# Nanobody variants against a Burkholderia haloacid dehalogenase

The target is a haloacid dehalogenase from Burkholderia, and the binder is a nanobody (VHH). All structures and binding effects here are computed, not measured.

Target sequence: MTNAHLLDMDAILSVPVFFDFLGDLDCDRALDSRDAEPFDAQWMASFDEVDGDPGTAVDRAAVSALREKAFKLAFGAAGNAGVAACVSDDIERIARSRLSGRTDGWPIHVLWHAYRSGRFPC

Starting nanobody: EVQLVESGGGVVQPGGSLRLSCAASGFTFSIFNLYWYRQAAGIERELIASISSSGTTYYVDSVKGRFTISRDNSENTMYLQMNSLRAEDTGLYYCTARLASRYSSRGGFIIYWGQGTLVTVSS

Here is the predicted structure of the unmutated complex.
Amino acid sequence: MTNAHLLDMDAILSVPVFFDFLGDLDCDRALDSRDAEPFDAQWMASFDEVDGDPGTAVDRAAVSALREKAFKLAFGAAGNAGVAACVSDDIERIARSRLSGRTDGWPIHVLWHAYRSGRFPC
Amino acid sequence: EVQLVESGGGVVQPGGSLRLSCAASGFTFSIFNLYWYRQAAGIERELIASISSSGTTYYVDSVKGRFTISRDNSENTMYLQMNSLRAEDTGLYYCTARLASRYSSRGGFIIYWGQGTLVTVSS
């Protein structure tokens, strides 16, 4: 049975205009900002926070499907593979955080909040 | 084969200094952001310093002014100069490398971790 949080994410990502904000992005500047502090350090710290449990086979397949969907949609909206790669990695981070029960951590209140608000996190 | 090998750890008295090195191989060092993490007994490891592929540095407050991170791309080596060491600096120090975002093109994190080098600050 696919986790309810992952089904919710899938429904939200499937809204046709969800990633439209990426179409106006200055991709080179956005990518430089991702590697600038404090964002880079915060993102790296969140990586350690969520990587302890691979989950069930069903959960892993659902996370893989979410990141593939996010990559394709973000690439279509931004026209930039680096941005699409960042989006897909953020979606995986958010999904794993939800599966681990960390619903108030940095991936949720910074990354997911940014996407829900029509902003590229950086 | 990718390797990150830390060295330079040891036992030192409070107020002393150590210089850690992280020798890298098997990947293009210059396009990676680099990090030092510290893990004290019984707590989660913590980021203490980083240096980006463009050379921009970052330090957490507890080490600012005492620690200096640097990188030598020609030798594929990152350093951490640790001065004015305190008992709370005791821990296992890890070197970490992450592919800088502008060079990512397919998704999937490219992050490498070292095995760690032990620093003990004690009388």

Numbering is sequential along each chain, without an antibody scheme.

The starting design sits on a largely helical, acidic surface. Binder Asn33 and Ser101 hydrogen-bond to target Asp35, and binder Tyr35 to target Asp40. In CDR3, Arg98 forms salt bridges with both acids, while Arg102 pairs with target Asp32. Binder Phe109 and Ile111 cover a hydrophobic patch made of target Trp43, Met44 and Phe47.

Each candidate is built on and compared with the baseline, the best design so far.

## 1. Y35D

Y35D ranks lower than the starting design. In CDR1, Tyr35 hydrogen-bonds to target Asp40 and rests against it and Met44. The variant cannot be placed reliably, but aspartate would probably lose that packing and bring two negative charges together.

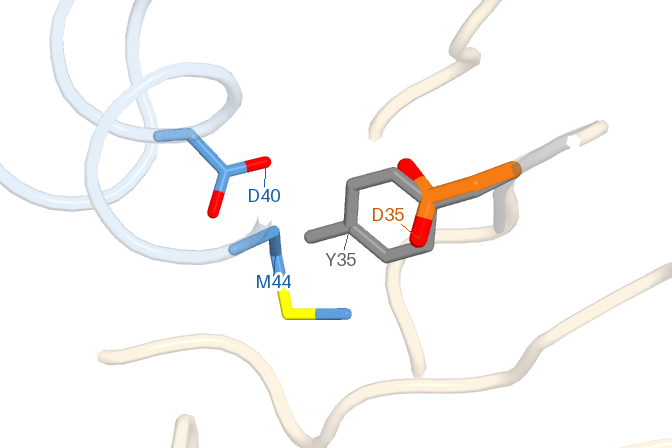
Y35D overlaid on the earlier pose, with the old side chain gray, the new one orange, and target Asp40 and Met44 blue. Throughout, dashed lines are the polar contacts of just the one model drawn; only those that persist from model to model count as bonds in the text.

## 2. T96E

T96E is predicted to destabilize the complex. Binder Thr96, at the base of CDR3, only grazes target Met44. No dependable pose emerges for glutamate, whose extra length and charge may be hard to accommodate near this acidic site.

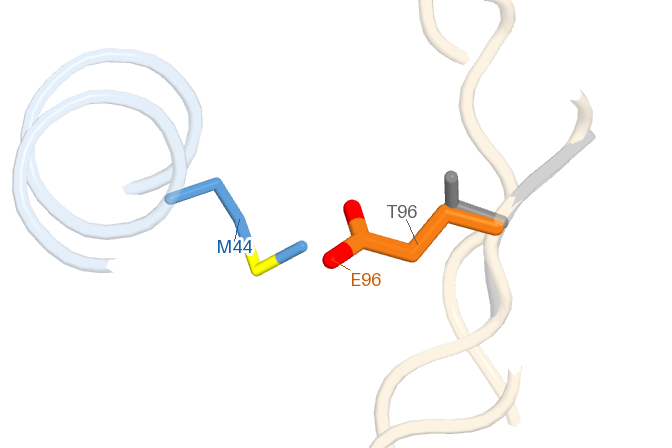
T96E overlaid on the earlier pose, with target Met44.

## 3. G107S

G107S ranks higher and becomes the baseline. In CDR3, Gly107 lightly brushes several target residues, and serine brushes only Arg67. Binder Arg106 gains packing against target Phe71, while binder Tyr58 leaves target Ala41. Serine's own contacts do not explain the gain, which may reflect a change in loop shape.

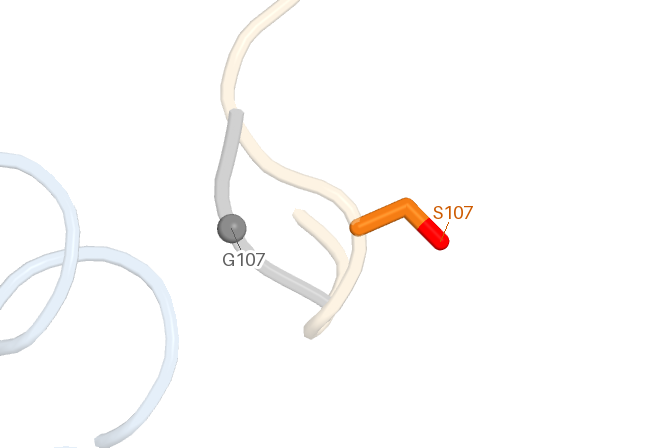
G107S with the old binder overlaid on the new pose and no target residue close enough to draw.

## 4. Y35F+R98E

Y35F+R98E gives a large predicted loss, and the binding geometry is uncertain. Phenylalanine lacks the hydroxyl that bonds to target Asp40, and glutamate reverses the charge facing target Asp35 and Asp40. Repulsion is plausible, but the two mutations' shares cannot be separated.

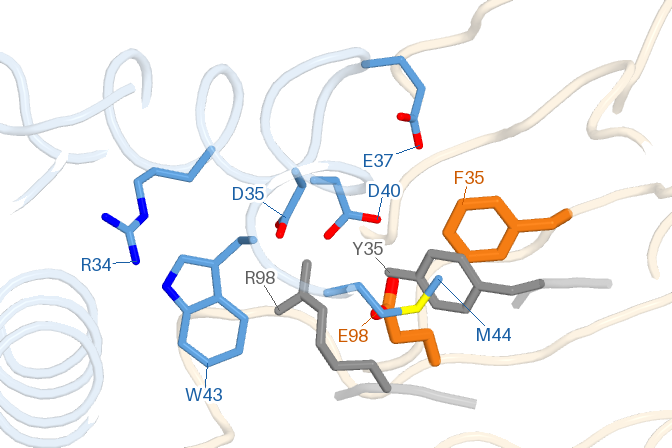
Y35F+R98E with target Arg34, Asp35, Glu37, Asp40, Trp43 and Met44.

## 5. R98Y+S101W

R98Y+S101W ranks far lower. Binder Tyr98 lies against target Met44 and Phe47 without arginine's salt bridges. Binder Trp101 keeps the backbone bond to target Asp35, bonds to Asp40 and packs broadly. However, the pose shifts, and binder Phe109 loses target Trp43 and Phe47. The new contacts apparently cannot replace the old ones.

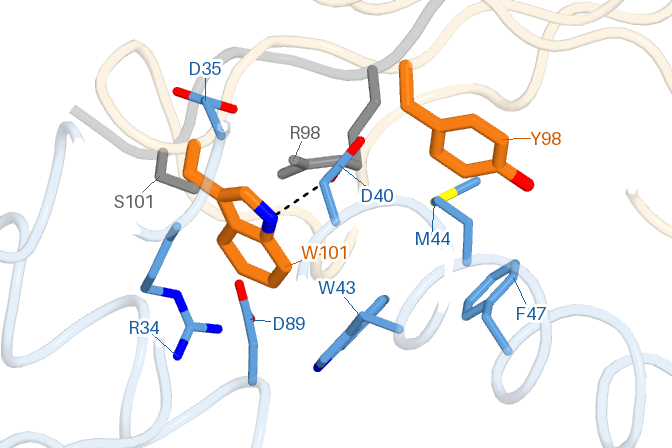
R98Y+S101W with target residues including Asp35, Asp40, Trp43 and Phe47.

## 6. S105W

S105W is predicted to destabilize the complex strongly. In CDR3, Ser105 just reaches target Ala85, whereas tryptophan settles against Ala81 and Gly82. Binder Arg102 gains a hydrogen bond, but Arg98, Arg106 and Phe109 lose packing with target Trp43, Phe71 and Asp89, respectively. The bulky ring seems to unseat the rest of the loop.

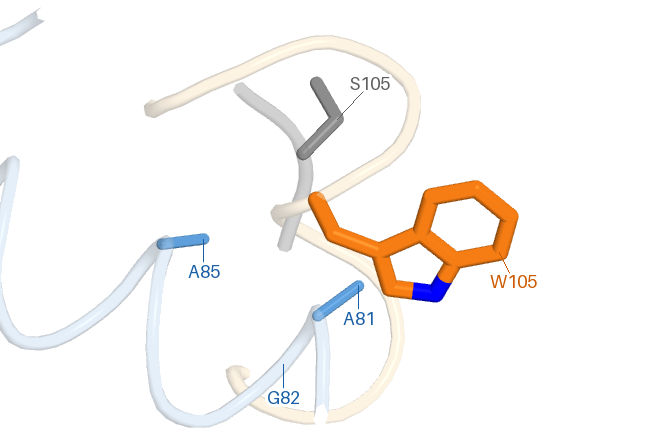
S105W with target Ala81, Gly82 and Ala85.

## 7. R98G

R98G brings a large predicted loss, with no trustworthy pose. Glycine removes the side chain that pairs with target Asp35 and Asp40 and lies along Trp43 and Met44, suggesting that this position anchors the binder.

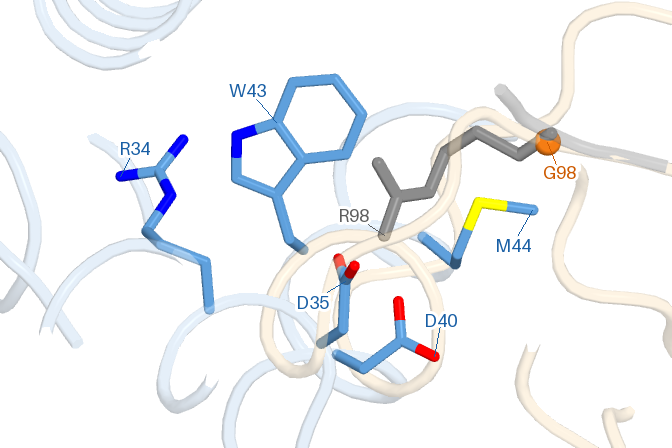
R98G overlaid on the earlier pose, with target Arg34, Asp35, Asp40, Trp43 and Met44.

## 8. F109P

F109P is predicted to stabilize the complex and joins G107S in the baseline. Like phenylalanine, proline contacts target Trp43, Phe47 and Asp89, although a backbone hydrogen bond to Asp89 disappears. Its ring restricts the backbone, which may hold CDR3 in a suitable shape.

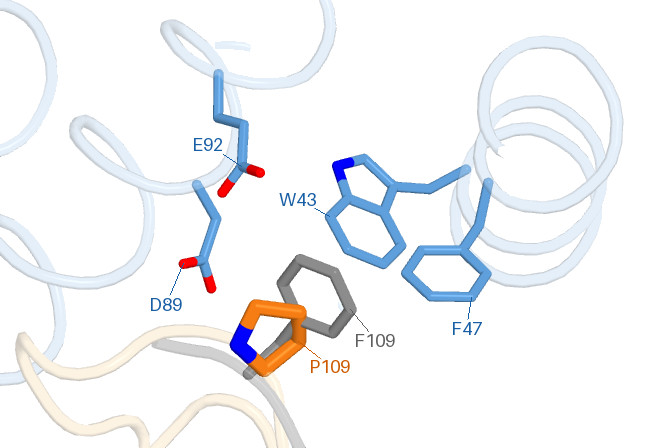
F109P with target Trp43, Phe47, Asp89 and Glu92.

## 9. R98Y

On its own, R98Y ranks far below the baseline. Tyrosine preserves the packing against target Trp43 and Met44 but forfeits the salt bridges to Asp35 and Asp40. This points to positive charge as the key property at binder position 98.

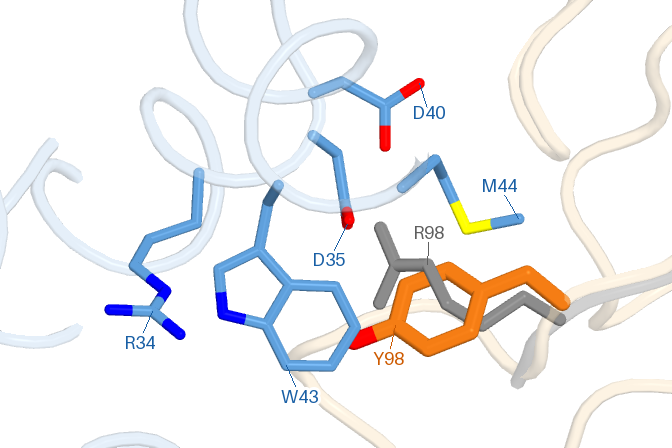
R98Y with target Arg34, Asp35, Asp40, Trp43 and Met44.

## 10. S52L

S52L yields a predicted gain and is carried forward. In CDR2, Ser52 has no consistent partner, while leucine reaches target Asp35. It probably fills spare room, since even an acidic residue offers carbon atoms to pack against.

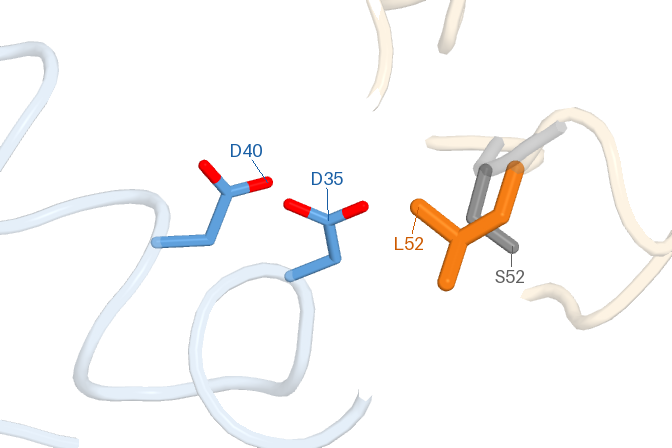
S52L with target Asp35 and Asp40.

## 11. S104R

S104R ranks far lower. In CDR3, Ser104 skims target Ala81, Gly82, Ala85 and Cys86. Arginine instead forms a salt bridge with target Asp40 in a shifted pose. CDR2 gains contacts with target Asp32, but binder Tyr35 loses its hold on Asp40. The added charge appears to compete for an acid that is already engaged.

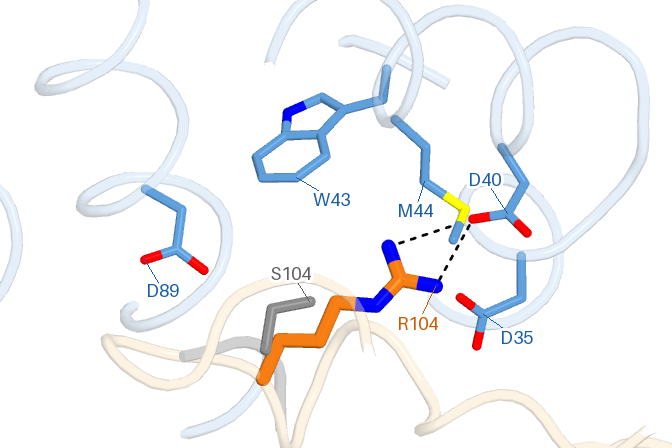
S104R with the old binder overlaid on the new pose, showing target Asp35, Asp40, Trp43, Met44 and Asp89.

## 12. A100N+S101K

A100N+S101K is a predicted loss. In CDR3, Asn100 turns alanine's faint contact with target Asp35 into a hydrogen bond. Binder Lys101 trades serine's side-chain bond for salt bridges to target Asp35 and Asp40. Meanwhile, binder Arg98 and Ile111 lose packing with target Trp43 and Phe47, respectively. Crowding may outweigh the new bonds, though neither mutation is isolated.

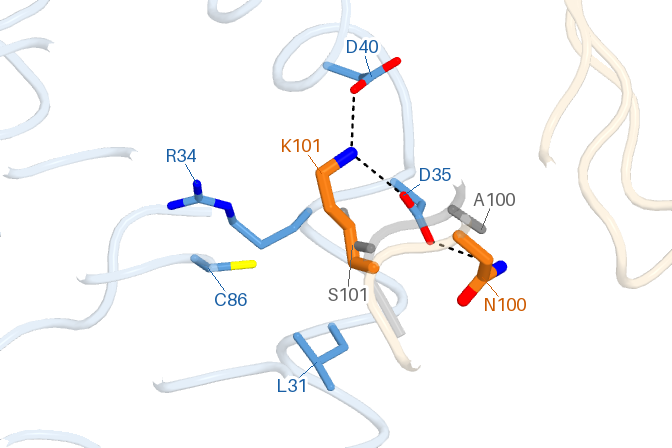
A100N+S101K with target Leu31, Arg34, Asp35, Asp40 and Cys86.

## 13. G108D

G108D is predicted to destabilize the complex greatly. In CDR3, Gly108 sits lightly against target Arg67 and Asp89, while aspartate finds no lasting partner. The binder moves, and its Tyr35 lets go of target Asp40. Repulsion from target Asp89 or the loss of glycine's flexibility could be responsible.

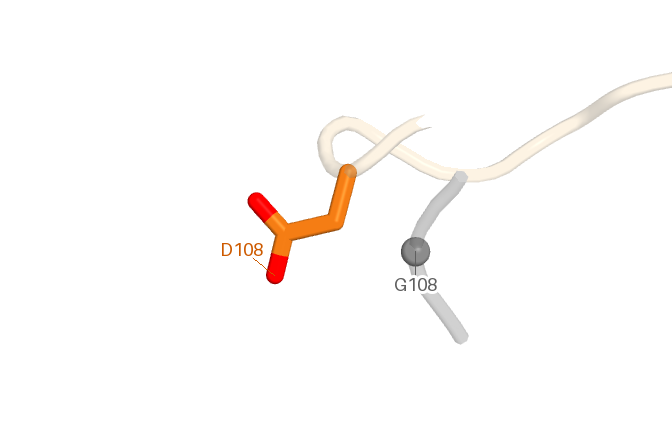
G108D with the old binder overlaid on the new pose and no target residue near enough to show.

## 14. R106Y

R106Y ranks about level with the baseline and is not kept. Both CDR3 residues bond through the backbone to target Arg67 and lean on Phe71. Tyrosine replaces the salt bridge to target Glu68 with packing, so charge here seems dispensable.

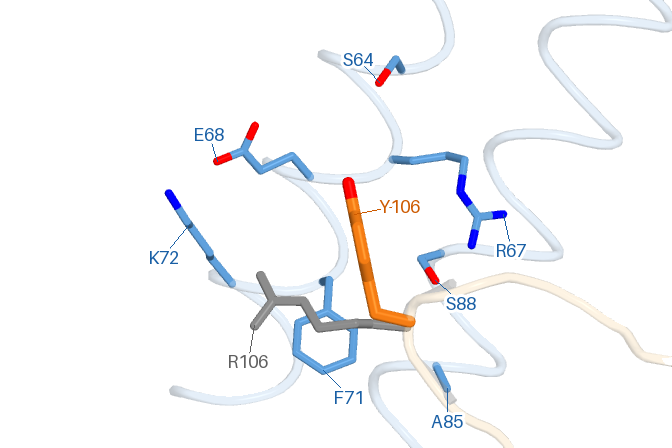
R106Y with target residues including Arg67, Glu68 and Phe71.

## 15. R98K+S107G

R98K+S107G ranks higher and becomes the baseline, undoing G107S. Beforehand, binder Arg98 pairs with target Asp40 but also lies near the positive target Arg34. Lysine keeps the Asp40 bridge and Met44 packing, while shedding that like-charge approach and the Trp43 contact. Binder Gly107, like serine, only grazes target Arg67, and framework Leu47 gains contact with target Glu37. Reduced repulsion may help, but neither mutation can be credited alone.

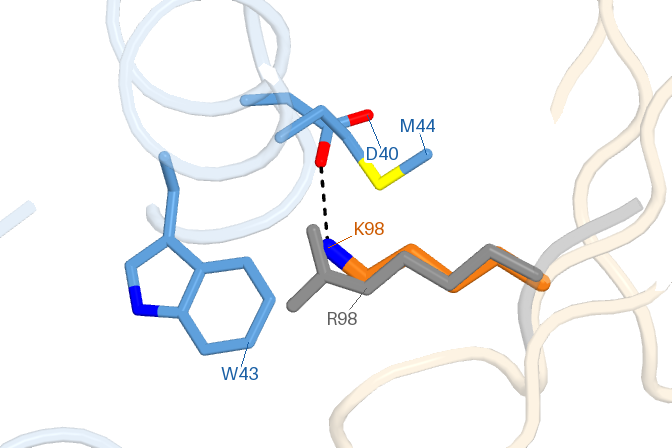
R98K with target Asp40, Trp43 and Met44.

## 16. S101A+S104R

S101A+S104R produces a large predicted loss. Binder Ala101 keeps the backbone bond to target Asp35 but loses serine's side-chain bond and its packing against target Leu31. Binder Arg104 again pairs with target Asp40, the pose shifts, and binder Tyr35 disengages from that acid. The resemblance to candidate 11 suggests that S104R could account for much of the loss.

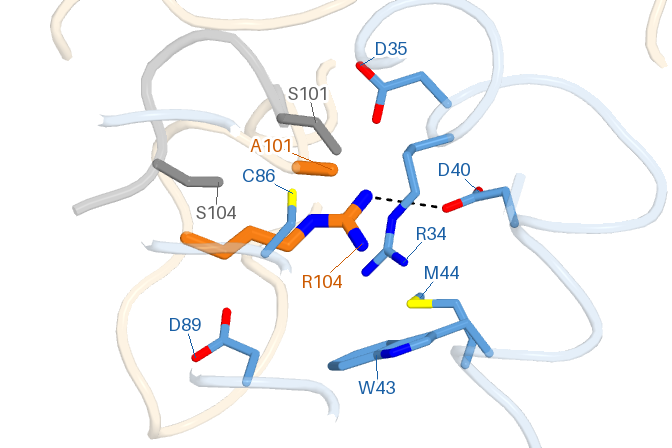
S101A+S104R with target residues including Asp35, Asp40 and Trp43.

## The resulting design

Candidate 15 is the best overall. It differs from the start by S52L+R98K+F109P, ranks far higher, and has a confidently predicted interface.

Final nanobody: EVQLVESGGGVVQPGGSLRLSCAASGFTFSIFNLYWYRQAAGIERELIASILSSGTTYYVDSVKGRFTISRDNSENTMYLQMNSLRAEDTGLYYCTAKLASRYSSRGGPIIYWGQGTLVTVSS

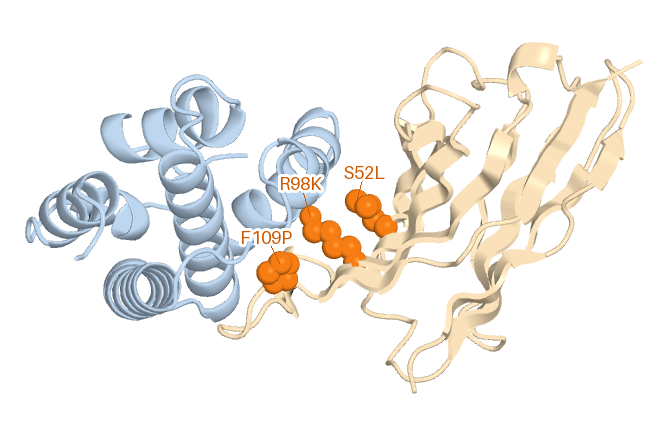
The whole final complex, with the target pale blue, the binder pale orange, and side chains that differ from the start as orange spheres.

## What this target wants from a binder

The predictions favor well-placed partners for target Asp35 and Asp40. Binder Asn33 and Ser101 hydrogen-bond to the former, while binder Tyr35 and a positive side chain at 98, lysine in the best design, engage the latter. Binder Arg102 adds a salt bridge to target Asp28.

Around this polar core, they favor nonpolar packing. Binder Pro109 and Ile111 cover target Trp43, Met44 and Phe47. Binder Leu52 meets target Asp35, and binder Leu47 and Tyr58 meet target Glu37. Either arginine or tyrosine at binder position 106 can cover target Phe71.

In the binder, the predictions disfavor losing the positive charge at 98, adding acids at 35, 96 or 108, and placing arginine at 104 or tryptophan at 105. Replacements of Ser101 also rank lower, though they appear only in pairs of mutations. A new salt bridge or a larger ring tends to be a predicted loss when it displaces the core contacts.